The target is a DUF3168 domain-containing protein: MQAPADVEYLVREYLKPLAGVPVSSKMTNDKNFLVAFSLGGPEATLVSGRPRLVFDCYGEREALAIKLAQRVWGLVKGLDGLFLDGVQFYEVEANLPVNLPHPDKPTLFRYQFNAAIHVHHAVIA

The starting design is a 92-residue minibinder: SISGVYVSEKLMKKLIDFVEENFNYEIWSKVVDEEQGIVQVIYKSKTEKKYIYAIFQKDGDLYQFSVFIEPGFDEGLSEEEIKILKKYIKEN

The site combines target strands, which bear Phe37, Arg52, Arg110 and Gln112, with neighboring loops, notably the stretch from Asn95 to Asp104. At the start, binder Trp28, Ile42 and Tyr51 gather around target Pro103, while binder Phe68 rests on target Phe37 and Leu39. All structures and outcomes here come from calculation, with no measured affinities behind them.

The first design changes binder tyrosine 53 to phenylalanine and comes out about level with the start in the prediction. On strand 4, the tyrosine lies against target Leu100 and Gln112 and hydrogen-bonds to the latter. Phenylalanine, lacking the hydroxyl, keeps only the Leu100 contact, apparently at little net cost. The start remains the running best.

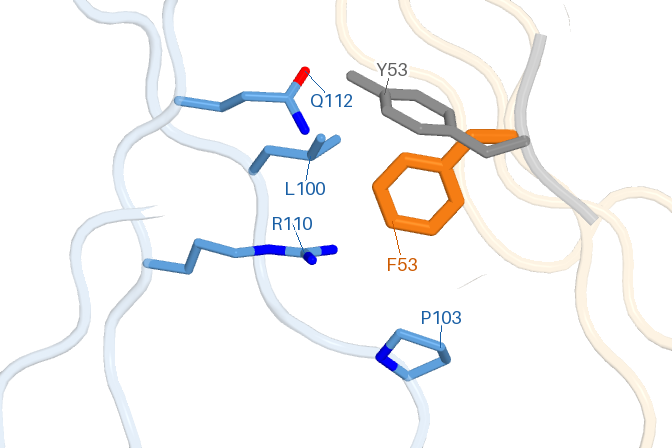
Tyrosine 53 to phenylalanine, with the old side chain gray, the new one orange, and target Leu100, Pro103, Arg110 and Gln112 blue. Throughout, dashed lines are the polar contacts of just the one model drawn; some don't hold up in repeat predictions, and the text doesn't count them.

Mutating binder glycine 72 to valine is disfavored by the calculation. This loop glycine only grazes target Met27, and the valine design cannot be placed reliably on the target. The loop may need glycine's small size or backbone freedom, but there are no dependable new contacts to confirm that.

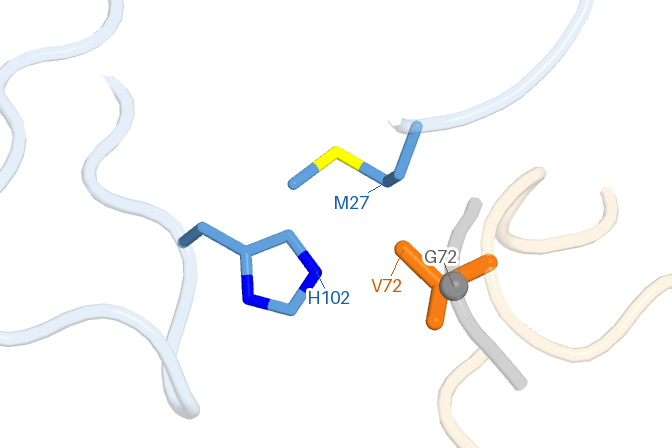
Glycine 72 to valine, with target Met27 and His102.

Next door, binder proline 71 to tyrosine comes out behind. Proline sits against target Met27 and Phe37, and its backbone hydrogen-bonds to target His102. With tyrosine, the modelled arrangement is uncertain. A compact, rigid ring plausibly suits this loop better than a bulky aromatic one, and proline stays.

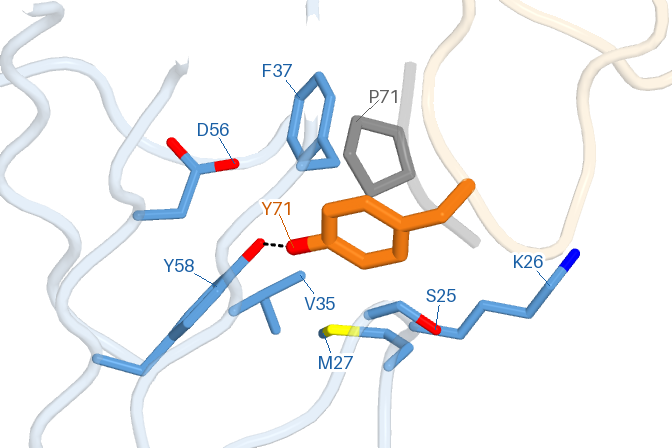
Proline 71 to tyrosine, with target residues including Met27, Phe37 and Tyr58.

Changing binder isoleucine 38 to leucine puts the design far ahead in the prediction. On strand 3, isoleucine leans on target Asn95, whereas leucine only brushes target Asn95, Val98 and Asn114. Elsewhere, binder Glu70 is no longer close to the like-charged target Asp56. That may relieve some repulsion, but the light local contacts do not explain so large a gain. Leu38 is carried forward.

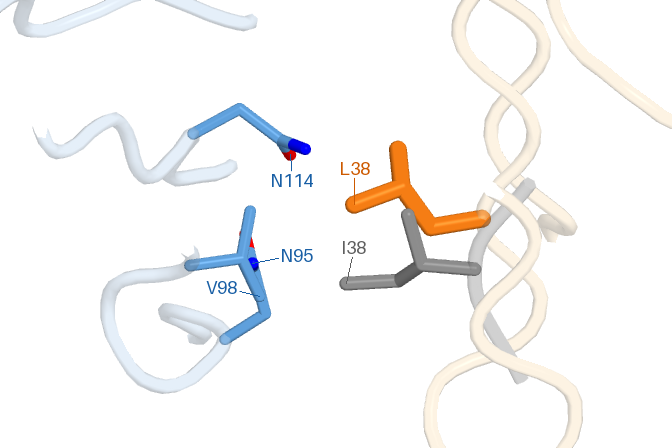
Isoleucine 38 to leucine, with target Asn95, Val98 and Asn114.

Binder glutamate 70 to glutamine falls far behind the new running best. The loop glutamate forms a salt bridge with target Arg110, hydrogen-bonds to target His102 and lies against His102 and Pro103. Glutamine is left with a hydrogen bond to Arg110. Since the side chains are similar in size, the lost negative charge is the likely cause.

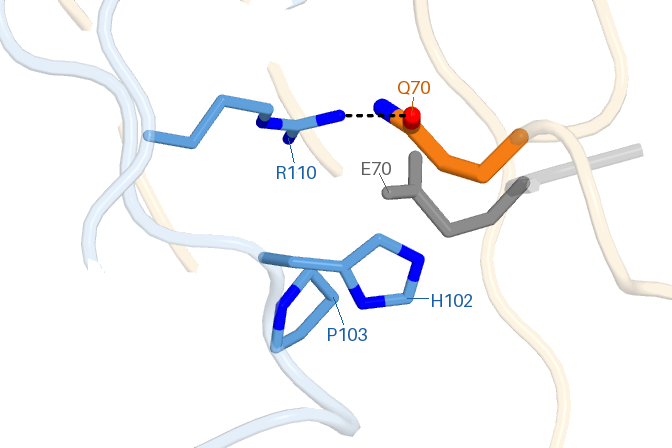
Glutamate 70 to glutamine, with target His102, Pro103 and Arg110.

The calculation favors binder serine 29 to tyrosine. Serine, on strand 2, makes no lasting contact with the target, while the larger ring reaches target Leu100 and Pro101. Binder Trp28 also gains contact with target His102, and binder Phe73 with target Pro103. Covering more of this loop's nonpolar surface probably helps, and Tyr29 joins Leu38 in the running best.

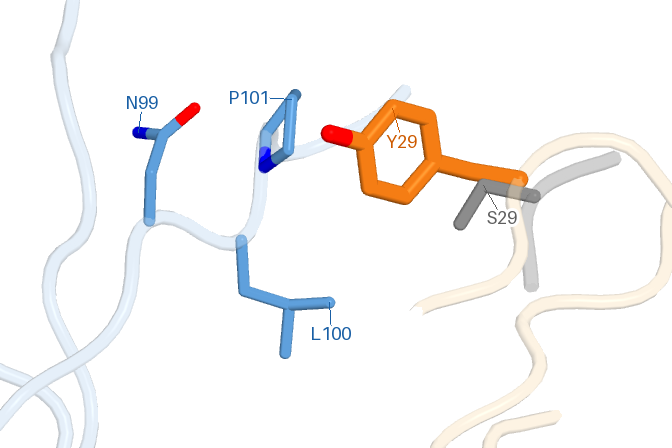
Serine 29 to tyrosine, with target Asn99, Leu100 and Pro101.

On binder strand 1, serine 3 to methionine leaves the prediction essentially unchanged. Serine skims target Leu39, Gly40 and Gly41, and methionine settles more fully against Leu39 and Gly40. The contacts just gained by binder Trp28 and Phe73 disappear, perhaps offsetting the extra packing. Serine is kept.

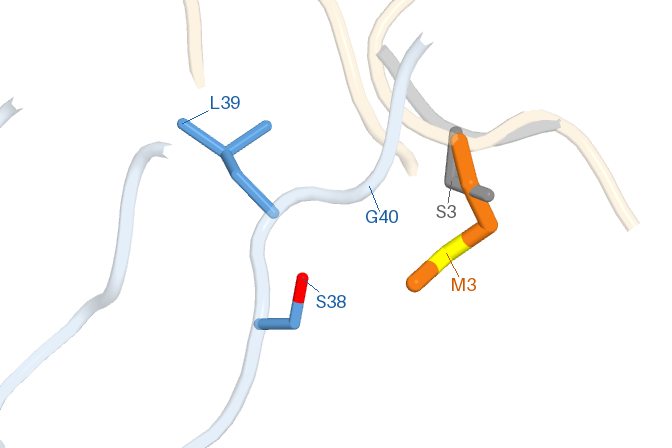
Serine 3 to methionine, with target Ser38, Leu39 and Gly40.

Binder glutamate 70 to alanine is strongly disfavored. The short, neutral side chain holds no persistent target contact, giving up the salt bridge to target Arg110 and the interactions with target His102 and Pro103. New packing between binder Leu38 and target Val98 evidently does not compensate.

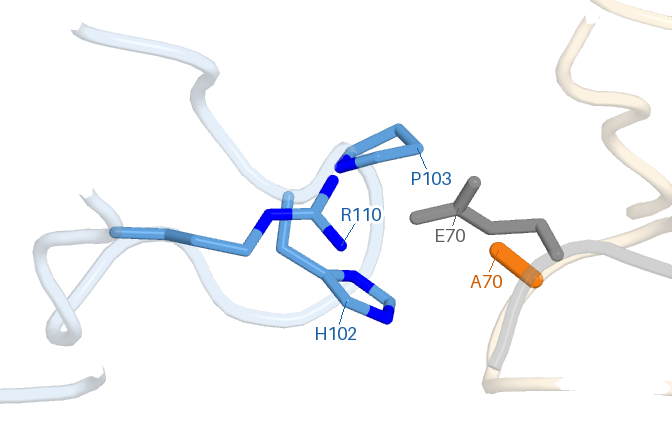
Glutamate 70 to alanine, with target His102, Pro103 and Arg110.

The design that takes binder tryptophan 28 to leucine comes out far behind. From strand 2, the broad indole spans target Pro101, His102 and Pro103, while leucine scarcely reaches Pro103. A backbone hydrogen bond between binder Gly4 and target Leu39 is also lost. Aromatic faces pack well against proline rings, and leucine seems too small to cover this stretch.

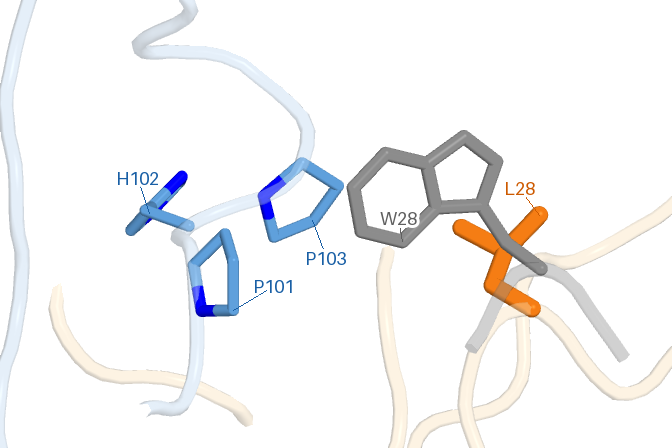
Tryptophan 28 to leucine, with target Pro101, His102 and Pro103.

Mutating binder aspartate 59 to glutamate roughly ties with the running best and is not retained. Aspartate, on strand 4, pairs with target Arg52, and the longer glutamate reaches target Arg50 as well. The added salt bridge brings no predicted advantage, possibly because other contacts shift too, including loss of the bond between binder Gly4 and target Leu39.

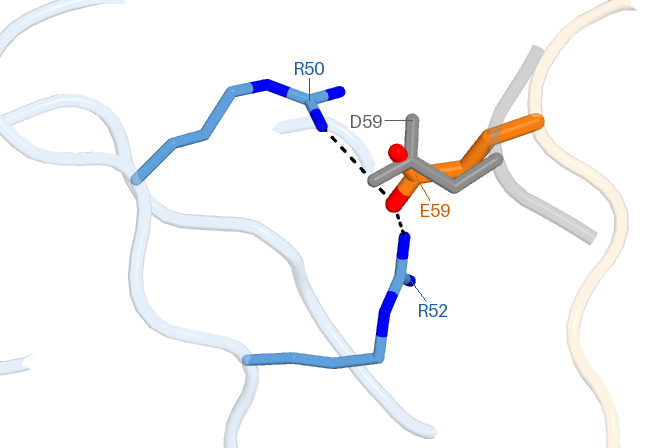
Aspartate 59 to glutamate, with target Arg50 and Arg52.

Binder serine 3 to histidine is neither favored nor disfavored. In place of serine's glancing contacts, histidine lies against target Leu39 and Gly40 and hydrogen-bonds to the Leu39 backbone. Meanwhile, binder Trp28 and Glu70 lose touch with target His102. As with methionine, local gains may be cancelled elsewhere, and the running best stands.

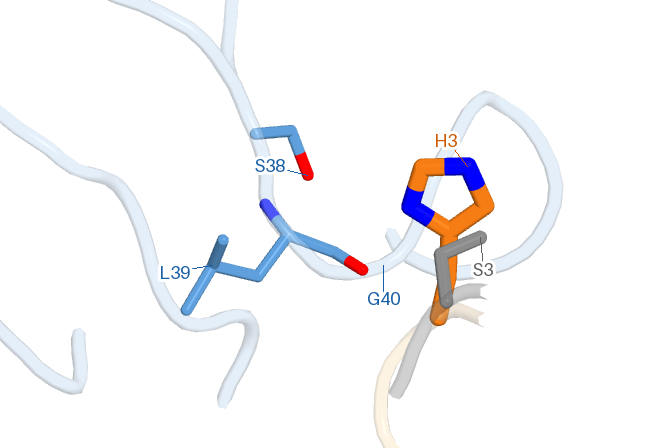
Serine 3 to histidine, with target Ser38, Leu39 and Gly40.

Changing binder glutamate 70 to arginine leaves the design far behind in the prediction. Arginine gives up the contacts with target Arg110, His102 and Pro103 and pairs with target Asp104, which loses its salt bridge to binder Lys49. Together with glutamine and alanine, this suggests that the position needs an acid facing target Arg110.

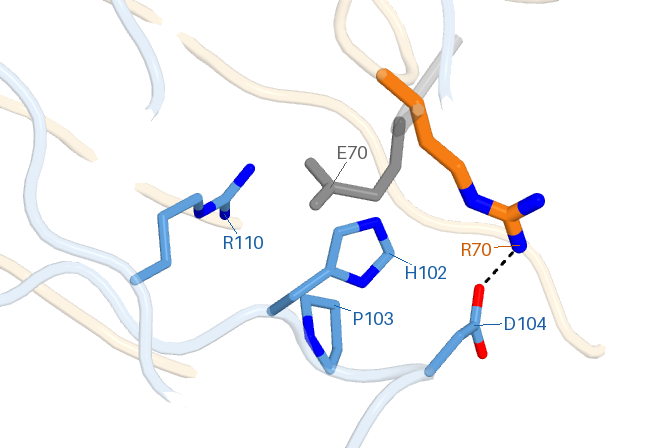
Glutamate 70 to arginine, with target His102, Pro103, Asp104 and Arg110.

On binder strand 3, glutamine 40 to asparagine comes out about even. Both amides hydrogen-bond to target Gln112, but the shorter one no longer rests against target Leu100. That packing appears dispensable, while the value of the hydrogen bond remains untested. Glutamine stays in place.

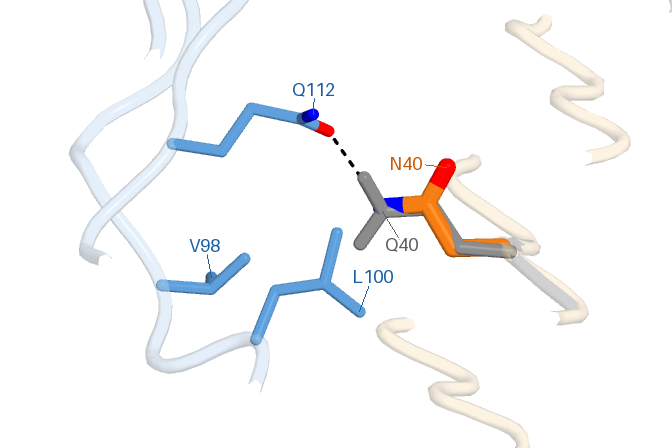
Glutamine 40 to asparagine, with target Val98, Leu100 and Gln112.

The calculation strongly disfavors binder glutamine 36 to isoleucine. This loop glutamine lies along target Asn95 and Leu96 and hydrogen-bonds to the Leu96 backbone. Isoleucine has no polar side-chain group and keeps only the Asn95 contact. The amide probably anchors this end of the target loop, although binder Trp28 and Phe73 also lose some packing.

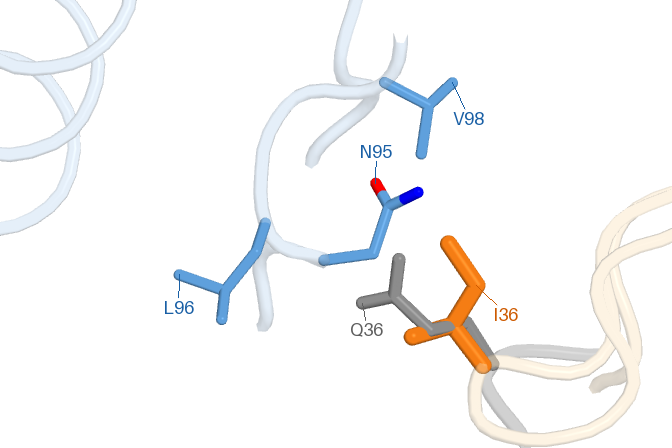
Glutamine 36 to isoleucine, with target Asn95, Leu96 and Val98.

Binder tyrosine 53 to glutamine comes out ahead in the prediction and becomes the running best. Glutamine preserves the hydrogen bond to target Gln112 while giving up the ring's contact with target Leu100. Binder Leu38, Gln64 and Pro71 gain packing against target Val98, Arg52 and Phe37, respectively, though some other contacts are lost. Since phenylalanine tied with tyrosine earlier, the hydrogen bond alone is an unlikely explanation; a slimmer, neutral side chain may let the surrounding surfaces fit better.

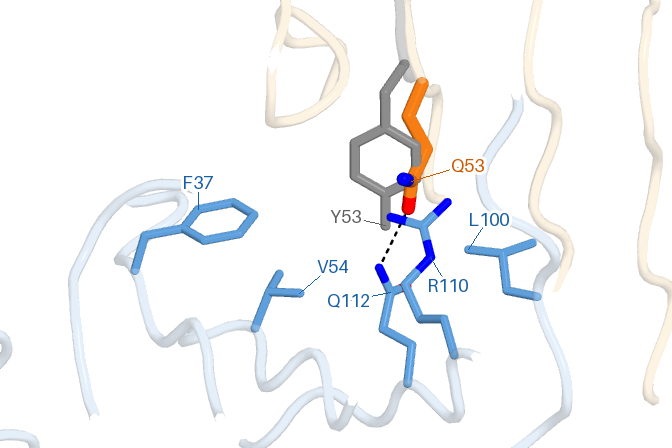
Tyrosine 53 to glutamine, with target Phe37, Val54, Leu100, Arg110 and Gln112.

At the same binder position, glutamine 53 to lysine is disfavored. Lysine loses the hydrogen bond to target Gln112 and brings a positive charge close to target Arg110, and binder Leu38 slips off target Val98. Charge repulsion is a plausible reason why this slender side chain does not share glutamine's predicted benefit.

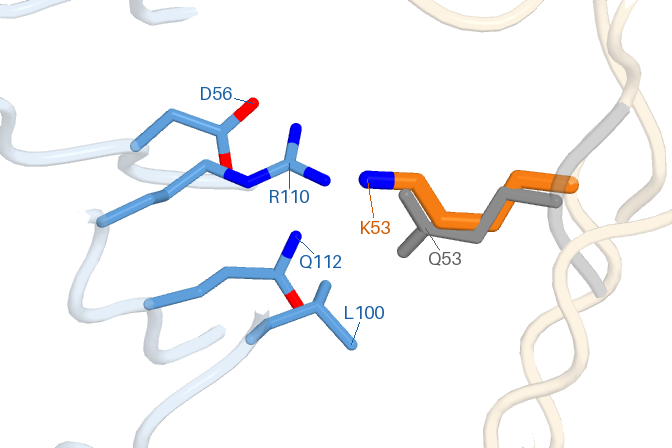
Glutamine 53 to lysine, with target Asp56, Leu100, Arg110 and Gln112.

The best design overall carries isoleucine 38 to leucine, serine 29 to tyrosine and tyrosine 53 to glutamine. It comes out far ahead of the start, and its interface is predicted with confidence.

Its sequence is: SISGVYVSEKLMKKLIDFVEENFNYEIWYKVVDEEQGLVQVIYKSKTEKKYIQAIFQKDGDLYQFSVFIEPGFDEGLSEEEIKILKKYIKEN

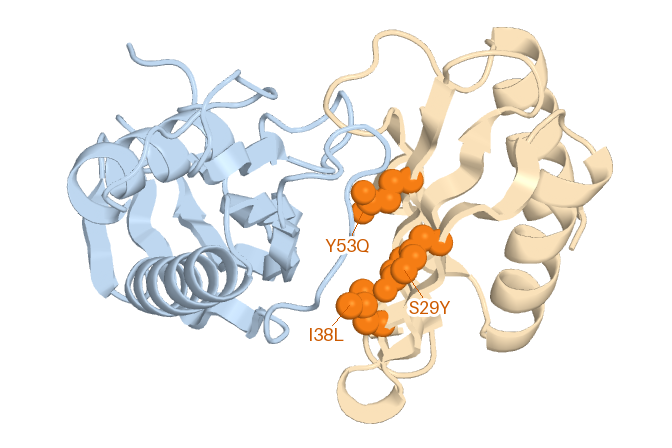
The whole final complex, with the target pale blue, the binder pale orange and side chains that differ from the start as orange spheres.

For this target, the predictions favor aromatic cover over its Leu100 to Pro103 loop, supplied by binder Trp28 and Tyr29, and an acid facing its Arg110, supplied by binder Glu70. They also favor binder Gln36, bonded to the target Leu96 backbone, and the neutral amide of binder Gln53 opposite target Gln112. Leucine is strongly preferred to isoleucine at binder position 38, near target Val98, and the binder loop fares best with Pro71 and Gly72 intact. Binder Ile42, Tyr51 and Phe68 add nonpolar contacts in the model, but their importance is untested.

Binder positions 3, 40 and 59 tolerate the substitutions tried without predicted gain. The calculations argue against neutralizing or reversing the charge at binder position 70, shrinking the tryptophan at 28, making 36 nonpolar, adding bulk at 71 or 72, or placing a positive charge beside target Arg110.